# Editing a minibinder against a Micromonospora protein

The target is a replication-relaxation family protein from Micromonospora, or possibly one domain of it.

Target sequence: MPDPLLRVQAQLTDRDLVLLGWLADHGVLTSFQIAEALYPSVDYAQERLRALTHKLGVVDRFRPQRPDGGSYPYHYVLAQLGVE

Starting binder: MKIKEKPKFVKKLAKEEGVSPRVQAFFFAIYMIMKRYDIPDDEETEKEFILIMEKFAKNDPEFAKLLKKYFLQ

Backbone model:
Amino acid sequence: MPDPLLRVQAQLTDRDLVLLGWLADHGVLTSFQIAEALYPSVDYAQERLRALTHKLGVVDRFRPQRPDGGSYPYHYVLAQLGVE
Amino acid sequence: MKIKEKPKFVKKLAKEEGVSPRVQAFFFAIYMIMKRYDIPDDEETEKEFILIMEKFAKNDPEFAKLLKKYFLQ
């Protein structure tokens, strides 16, 4: 595959880089905090965050369980460095 | 080929003090992409990285400074 780094990097936007920098500074942000601050809608932010998690592997996510059967929003962190 | 340690170009930039969070995030993302897709740390990948840096340097003086300092002679 020619230019593999260029092809995959082209999927990152300036907005994505701002997000990654904020995660580096704050440690963790919820999907709602990310959407409100950086993206045009909650739906767009959630789709973008899914791609950053699963396609690019630059963030990880978790969602704590609530005792009442509901759920907290997804929480996002930078993917772990130095681990495969 | 798997990356077992940080790429050479990332190590060069890790020596730079006062790098903004956006630039740190960029280098982190490049490293994670290289790990995820098994992109080797070789001369061809460094050429690709320089092209990406040039793209960002057009509108970001911090990228332009780093590009000139560590990757242009």

All structures and binding changes described here are computed predictions, not measurements.

## The second and third helices

When K35F/R36A/Y37R goes into the binder, predicted affinity falls sharply. In the starting design, R36 and Y37 of the second helix hydrogen-bond to the target backbone around K55, while K35 only grazes target G82. The candidate cannot be placed reliably on the target. Losing the backbone bonds may be responsible, but the three edits cannot be judged separately.

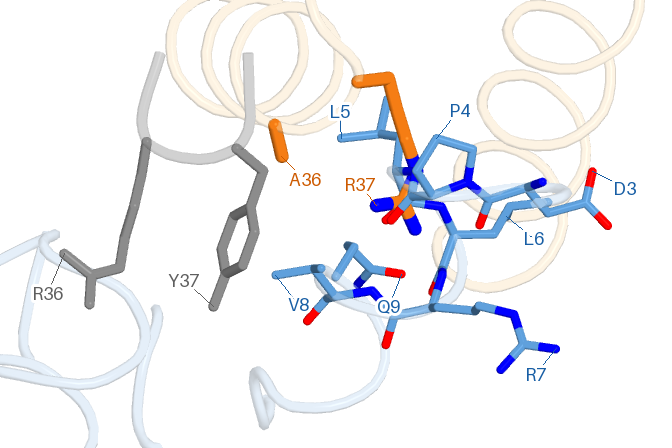
R36A and Y37R, overlaid on the earlier pose near target D3 to Q9, with old side chains in gray, new ones in orange and target residues in blue. Only one of the repeated predictions is pictured each time, with dashes for its possible hydrogen bonds; a bond that most other predictions lack is treated as absent in the text.

A candidate carrying P21A/F26L/E48S is predicted to bind less well than the current lead, still the starting design. Binder P21 rests against target D25, and F26 against target L17. E48, in the third helix, hydrogen-bonds to the backbone of target L5 and L6. Each replacement is smaller and may give up contact, though the modelled complex is too uncertain to show which.

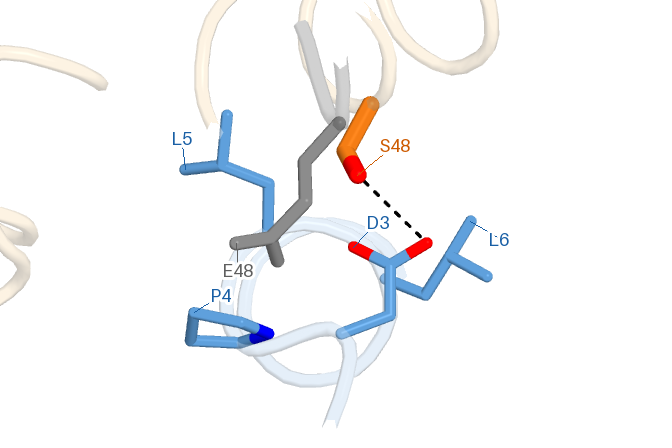
E48S beside target D3, P4, L5 and L6.

With R22N, computed binding deteriorates greatly. Binder R22 forms a salt bridge with target D14, whereas asparagine is shorter and uncharged. No dependable pose emerges, and since the edit stands alone, the charge pair is probably an important anchor.

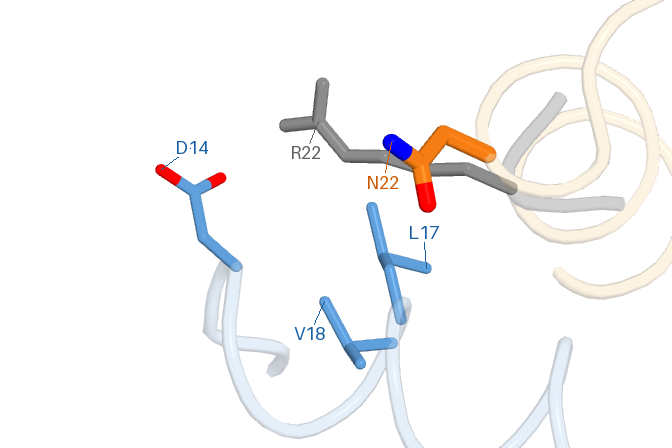
R22N overlaid on the earlier pose, near target D14, L17 and V18.

Putting A25K/E48D/K55E into the binder sends predicted affinity far down and leaves its placement uncertain. A25 lies against target L20, an awkward spot for a long, charged lysine. Aspartate at 48 keeps the charge but may not reach the target backbone, and K55E reverses a charge at the fringe, near target Q9. Any of these could contribute.

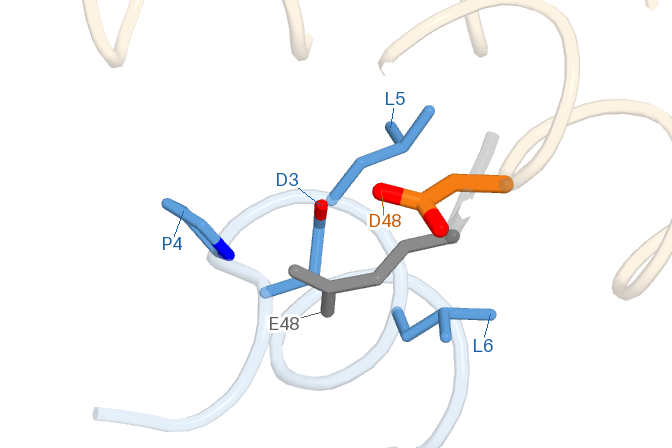
E48D beside target D3, P4, L5 and L6.

## The central face of the second helix

The A25G candidate outperforms the current lead in predicted binding. Alanine presses against target L20, while glycine only brushes L17, L20 and G21. Removing the methyl group may let the helix settle closer at this end, since binder P21 gains contacts with target V18 and W22, and R22 now lies against D14. Farther along, binder F28 loses target A79 and L81, and R36 loses its packing against target K55. This candidate becomes the lead.

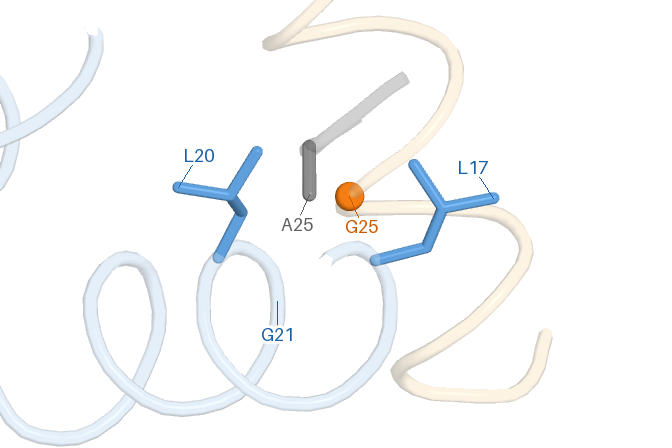
A25G facing target L17, L20 and G21.

For F26H, modelled binding is much weaker, and no trustworthy pose is found. In the current lead, F26 makes only light contact with target Q9 and L17, which hardly explains so large a loss. The more polar histidine may suit this spot poorly or disturb the binder's own core.

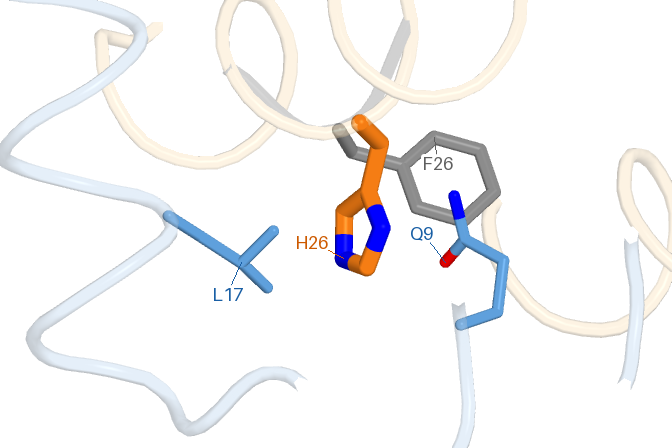
F26H near target Q9 and L17.

Introducing M32I raises predicted affinity. Methionine reaches target L20, V58, L78 and L81, and isoleucine keeps all but L20. Elsewhere, binder E48 stops packing against target L6. The gain therefore comes without added contacts, perhaps because a stiffer, branched side chain gives up less freedom on entering this hydrophobic patch. The edit is kept.

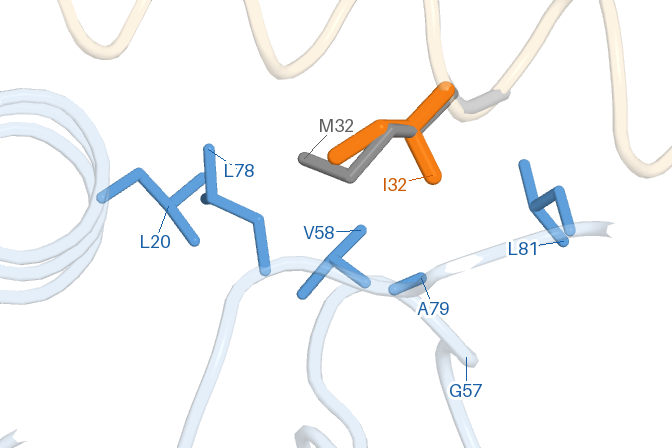
M32I among target L20, G57, V58, L78, A79 and L81.

Carrying F27L, the binder is expected to bind better than the current lead. Neither residue at 27 contacts the target consistently, so the effect is presumably indirect. Binder F26 now meets target L17, Y31 meets target L81, and Y37 hydrogen-bonds to the backbone of target L56. A small change in the binder's internal packing could account for this, and F27L is carried forward.

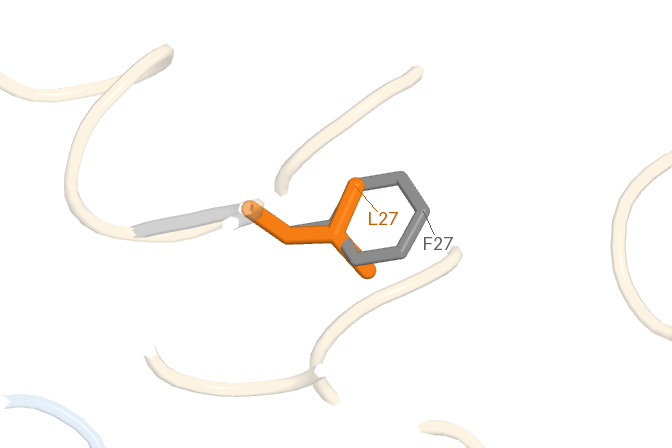
F27L, with no target residue close enough to draw.

## The borders of the helical face

With Q24K/Y31L/I52A, predicted binding improves. Binder K24 keeps glutamine's contact with target A24 and adds a salt bridge to D25. L31 gives up tyrosine's contact with target L81. A52 trades isoleucine's packing against target L5, L6 and Q9 for a backbone hydrogen bond with Q9, and binder E48 gains a bond to the target's L5 backbone. The new polar links plausibly outweigh the lost packing, although no edit can claim the gain alone. All three join the lead.

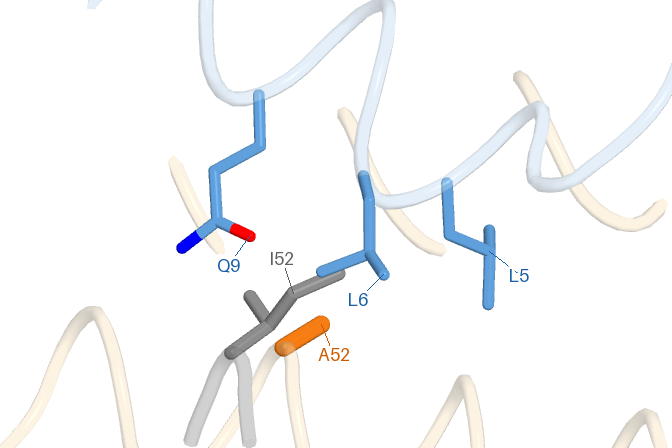
I52A beside target L5, L6 and Q9.

When F56L enters the binder's third helix, computed affinity falls. Phenylalanine reaches target L17, but the smaller leucine makes no lasting contact. Binder F26 picks up L17, apparently without compensating, and Y37 loses target P4. The ring's reach seems to matter here, so F56 stays.

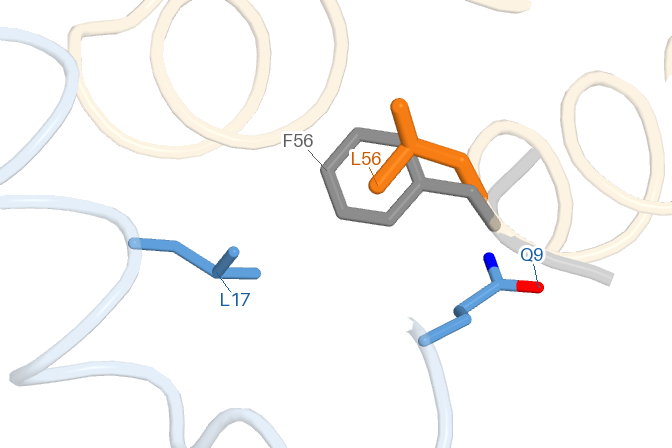
F56L near target Q9 and L17.

The K6I/R36N/K55L candidate falls short of the current lead in predicted binding. Binder position 6 stays clear of the target. R36 hydrogen-bonds to the backbone of target G57, whereas asparagine only skims G57, A79 and Q80. Leucine at binder position 55 loosens the contact with target Q9. Binder Y37 gains contacts, but I30 and I39 lose target L5. Shortening residue 36 is one plausible cause among several.

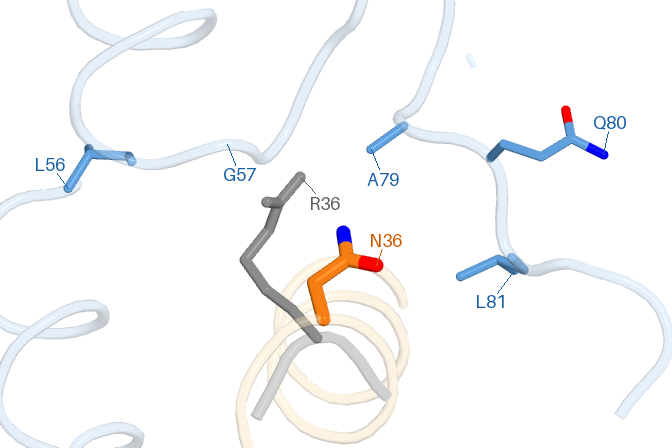
R36N near target L56, G57, A79, Q80 and L81.

For P21L, predicted binding is essentially unchanged. Proline, near the start of the second helix, touches target V18, G21 and W22. Leucine keeps the first two, and binder K24 gains target G21. The position seems to tolerate either nonpolar residue, and the lead retains proline.

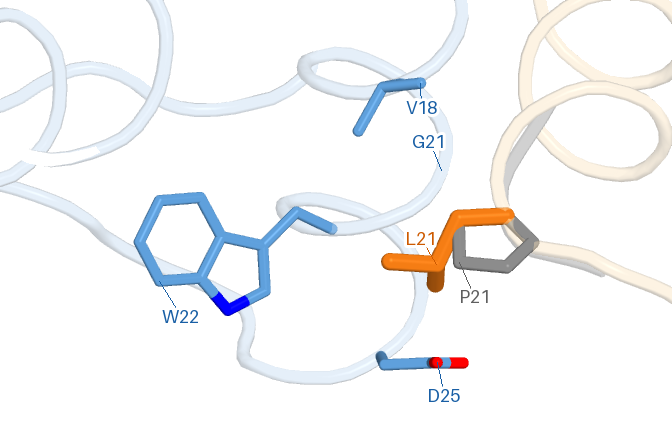
P21L beside target V18, G21, W22 and D25.

Placing K24M in the binder lowers predicted affinity steeply. Methionine lies against target G21, A24 and D25 but cannot form lysine's salt bridge with D25. Binder F49 also loses target L5. Nonpolar contact appears to be a poor substitute for a charge partner here, although earlier leads managed with polar, uncharged glutamine.

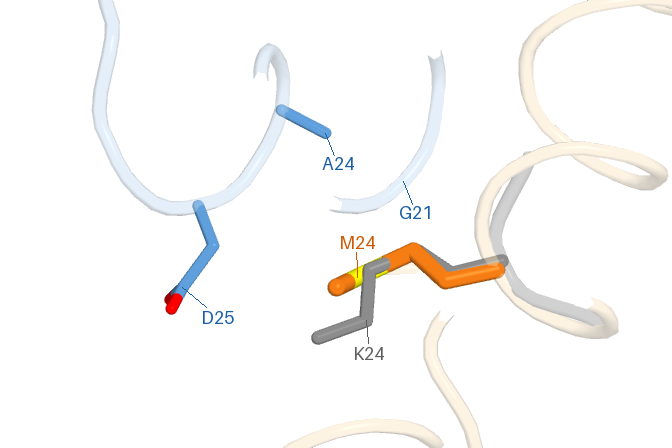
K24M against target G21, A24 and D25.

## Around the target's first helices

A binder bearing L51Y underperforms the current lead in modelled binding. Both side chains touch target L6, but with tyrosine, nearby binder E48 loses its hydrogen bonds to the backbone of target L5 and L6. The bulkier ring may displace E48. Those bonds, at the start of a target helix, seem valuable despite the like charge of target D3 close by.

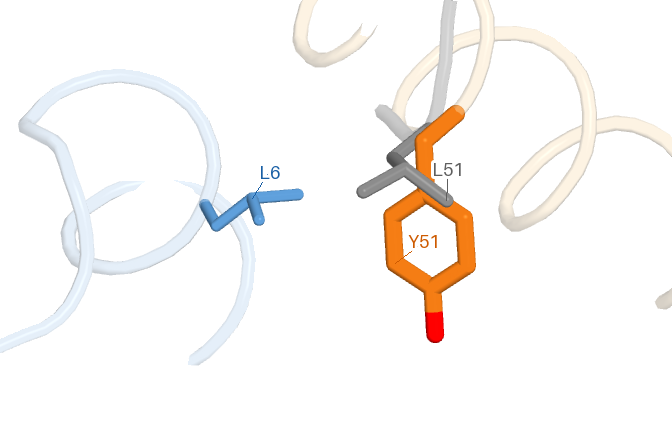
L51Y next to target L6.

With A29L/I39M/F49L, expected binding strengthens. Alanine at 29 scarcely reaches target L12 and L20, whereas leucine sits firmly against both. M39, in a binder loop, keeps target P4 but loses L5, and L49 also draws back from L5, which binder A52 now contacts. Binder R22 loses target L17. Filling the hydrophobic space at 29 is an attractive explanation, though it is not tested alone. The three edits are adopted.

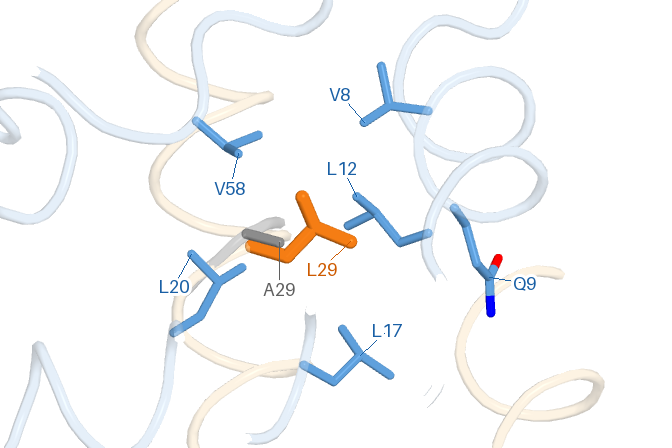
A29L among target V8, Q9, L12, L17, L20 and V58.

Adding R22M/G25F/K55Q to the binder causes a large drop in predicted affinity, with no credible pose. Methionine cannot keep the salt bridge to target D14, and phenylalanine puts a ring where glycine lies close to target L17, L20 and G21. Binder K55 has only glancing contact with target Q9 and A10. The result fits the earlier ones at 22 and 25, without separating their effects.

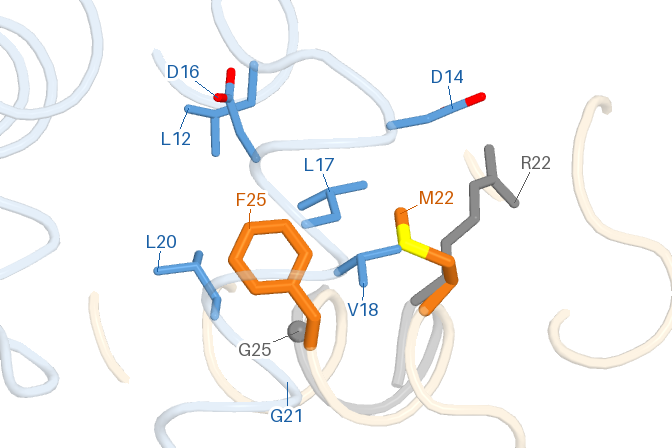
G25F and R22M overlaid on the earlier pose, near target D14, L17, L20 and G21.

## The resulting design

The best design overall is the candidate that adds A29L/I39M/F49L to the earlier A25G, M32I, F27L and Q24K/Y31L/I52A. It is predicted to bind far better than the starting design, with a confidently modelled interface.

Final binder: MKIKEKPKFVKKLAKEEGVSPRVKGFLFLILIIMKRYDMPDDEETEKELILAMEKFAKNDPEFAKLLKKYFLQ

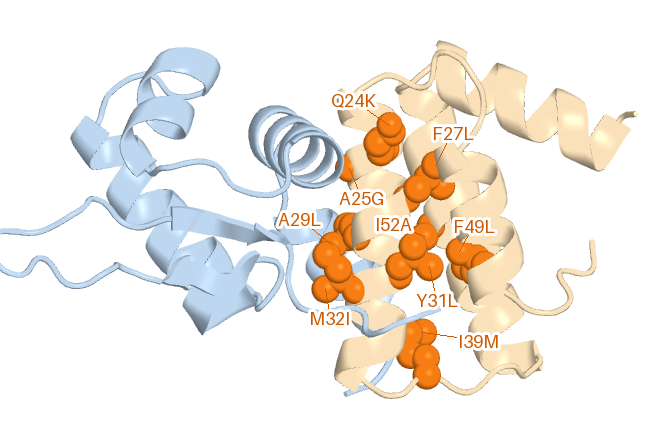
The final complex, with the target in pale blue, the binder in pale orange and side chains that differ from the start as orange spheres.

## What the target asks of a binder

The predictions favor a largely hydrophobic second helix with two positive charges near its start: R22 for target D14, and K24 for target D25. Binder position 25 does best as glycine. Beyond it, F28 and I32 cover the patch around target V58, L78 and L81, L29 meets target L12 and L20, and I30 and I33 lie against the target's first helix. Of these hydrophobic choices, only I32 is tested on its own.

In the third helix, the models favor leucine over tyrosine at 51 and phenylalanine over leucine at 56, where the ring reaches target L17. E48 appears worth keeping for its bonds to the target backbone, with small A52 nearby, though both are varied only alongside other edits. Position 21 accepts proline or leucine, and leucine is preferred to phenylalanine at 27 even without touching the target.

The predictions argue against removing the charge at 22 or 24 and against histidine at 26. Large residues at 25 and shorter ones at 36 also look unfavorable, on the weaker evidence of combined edits.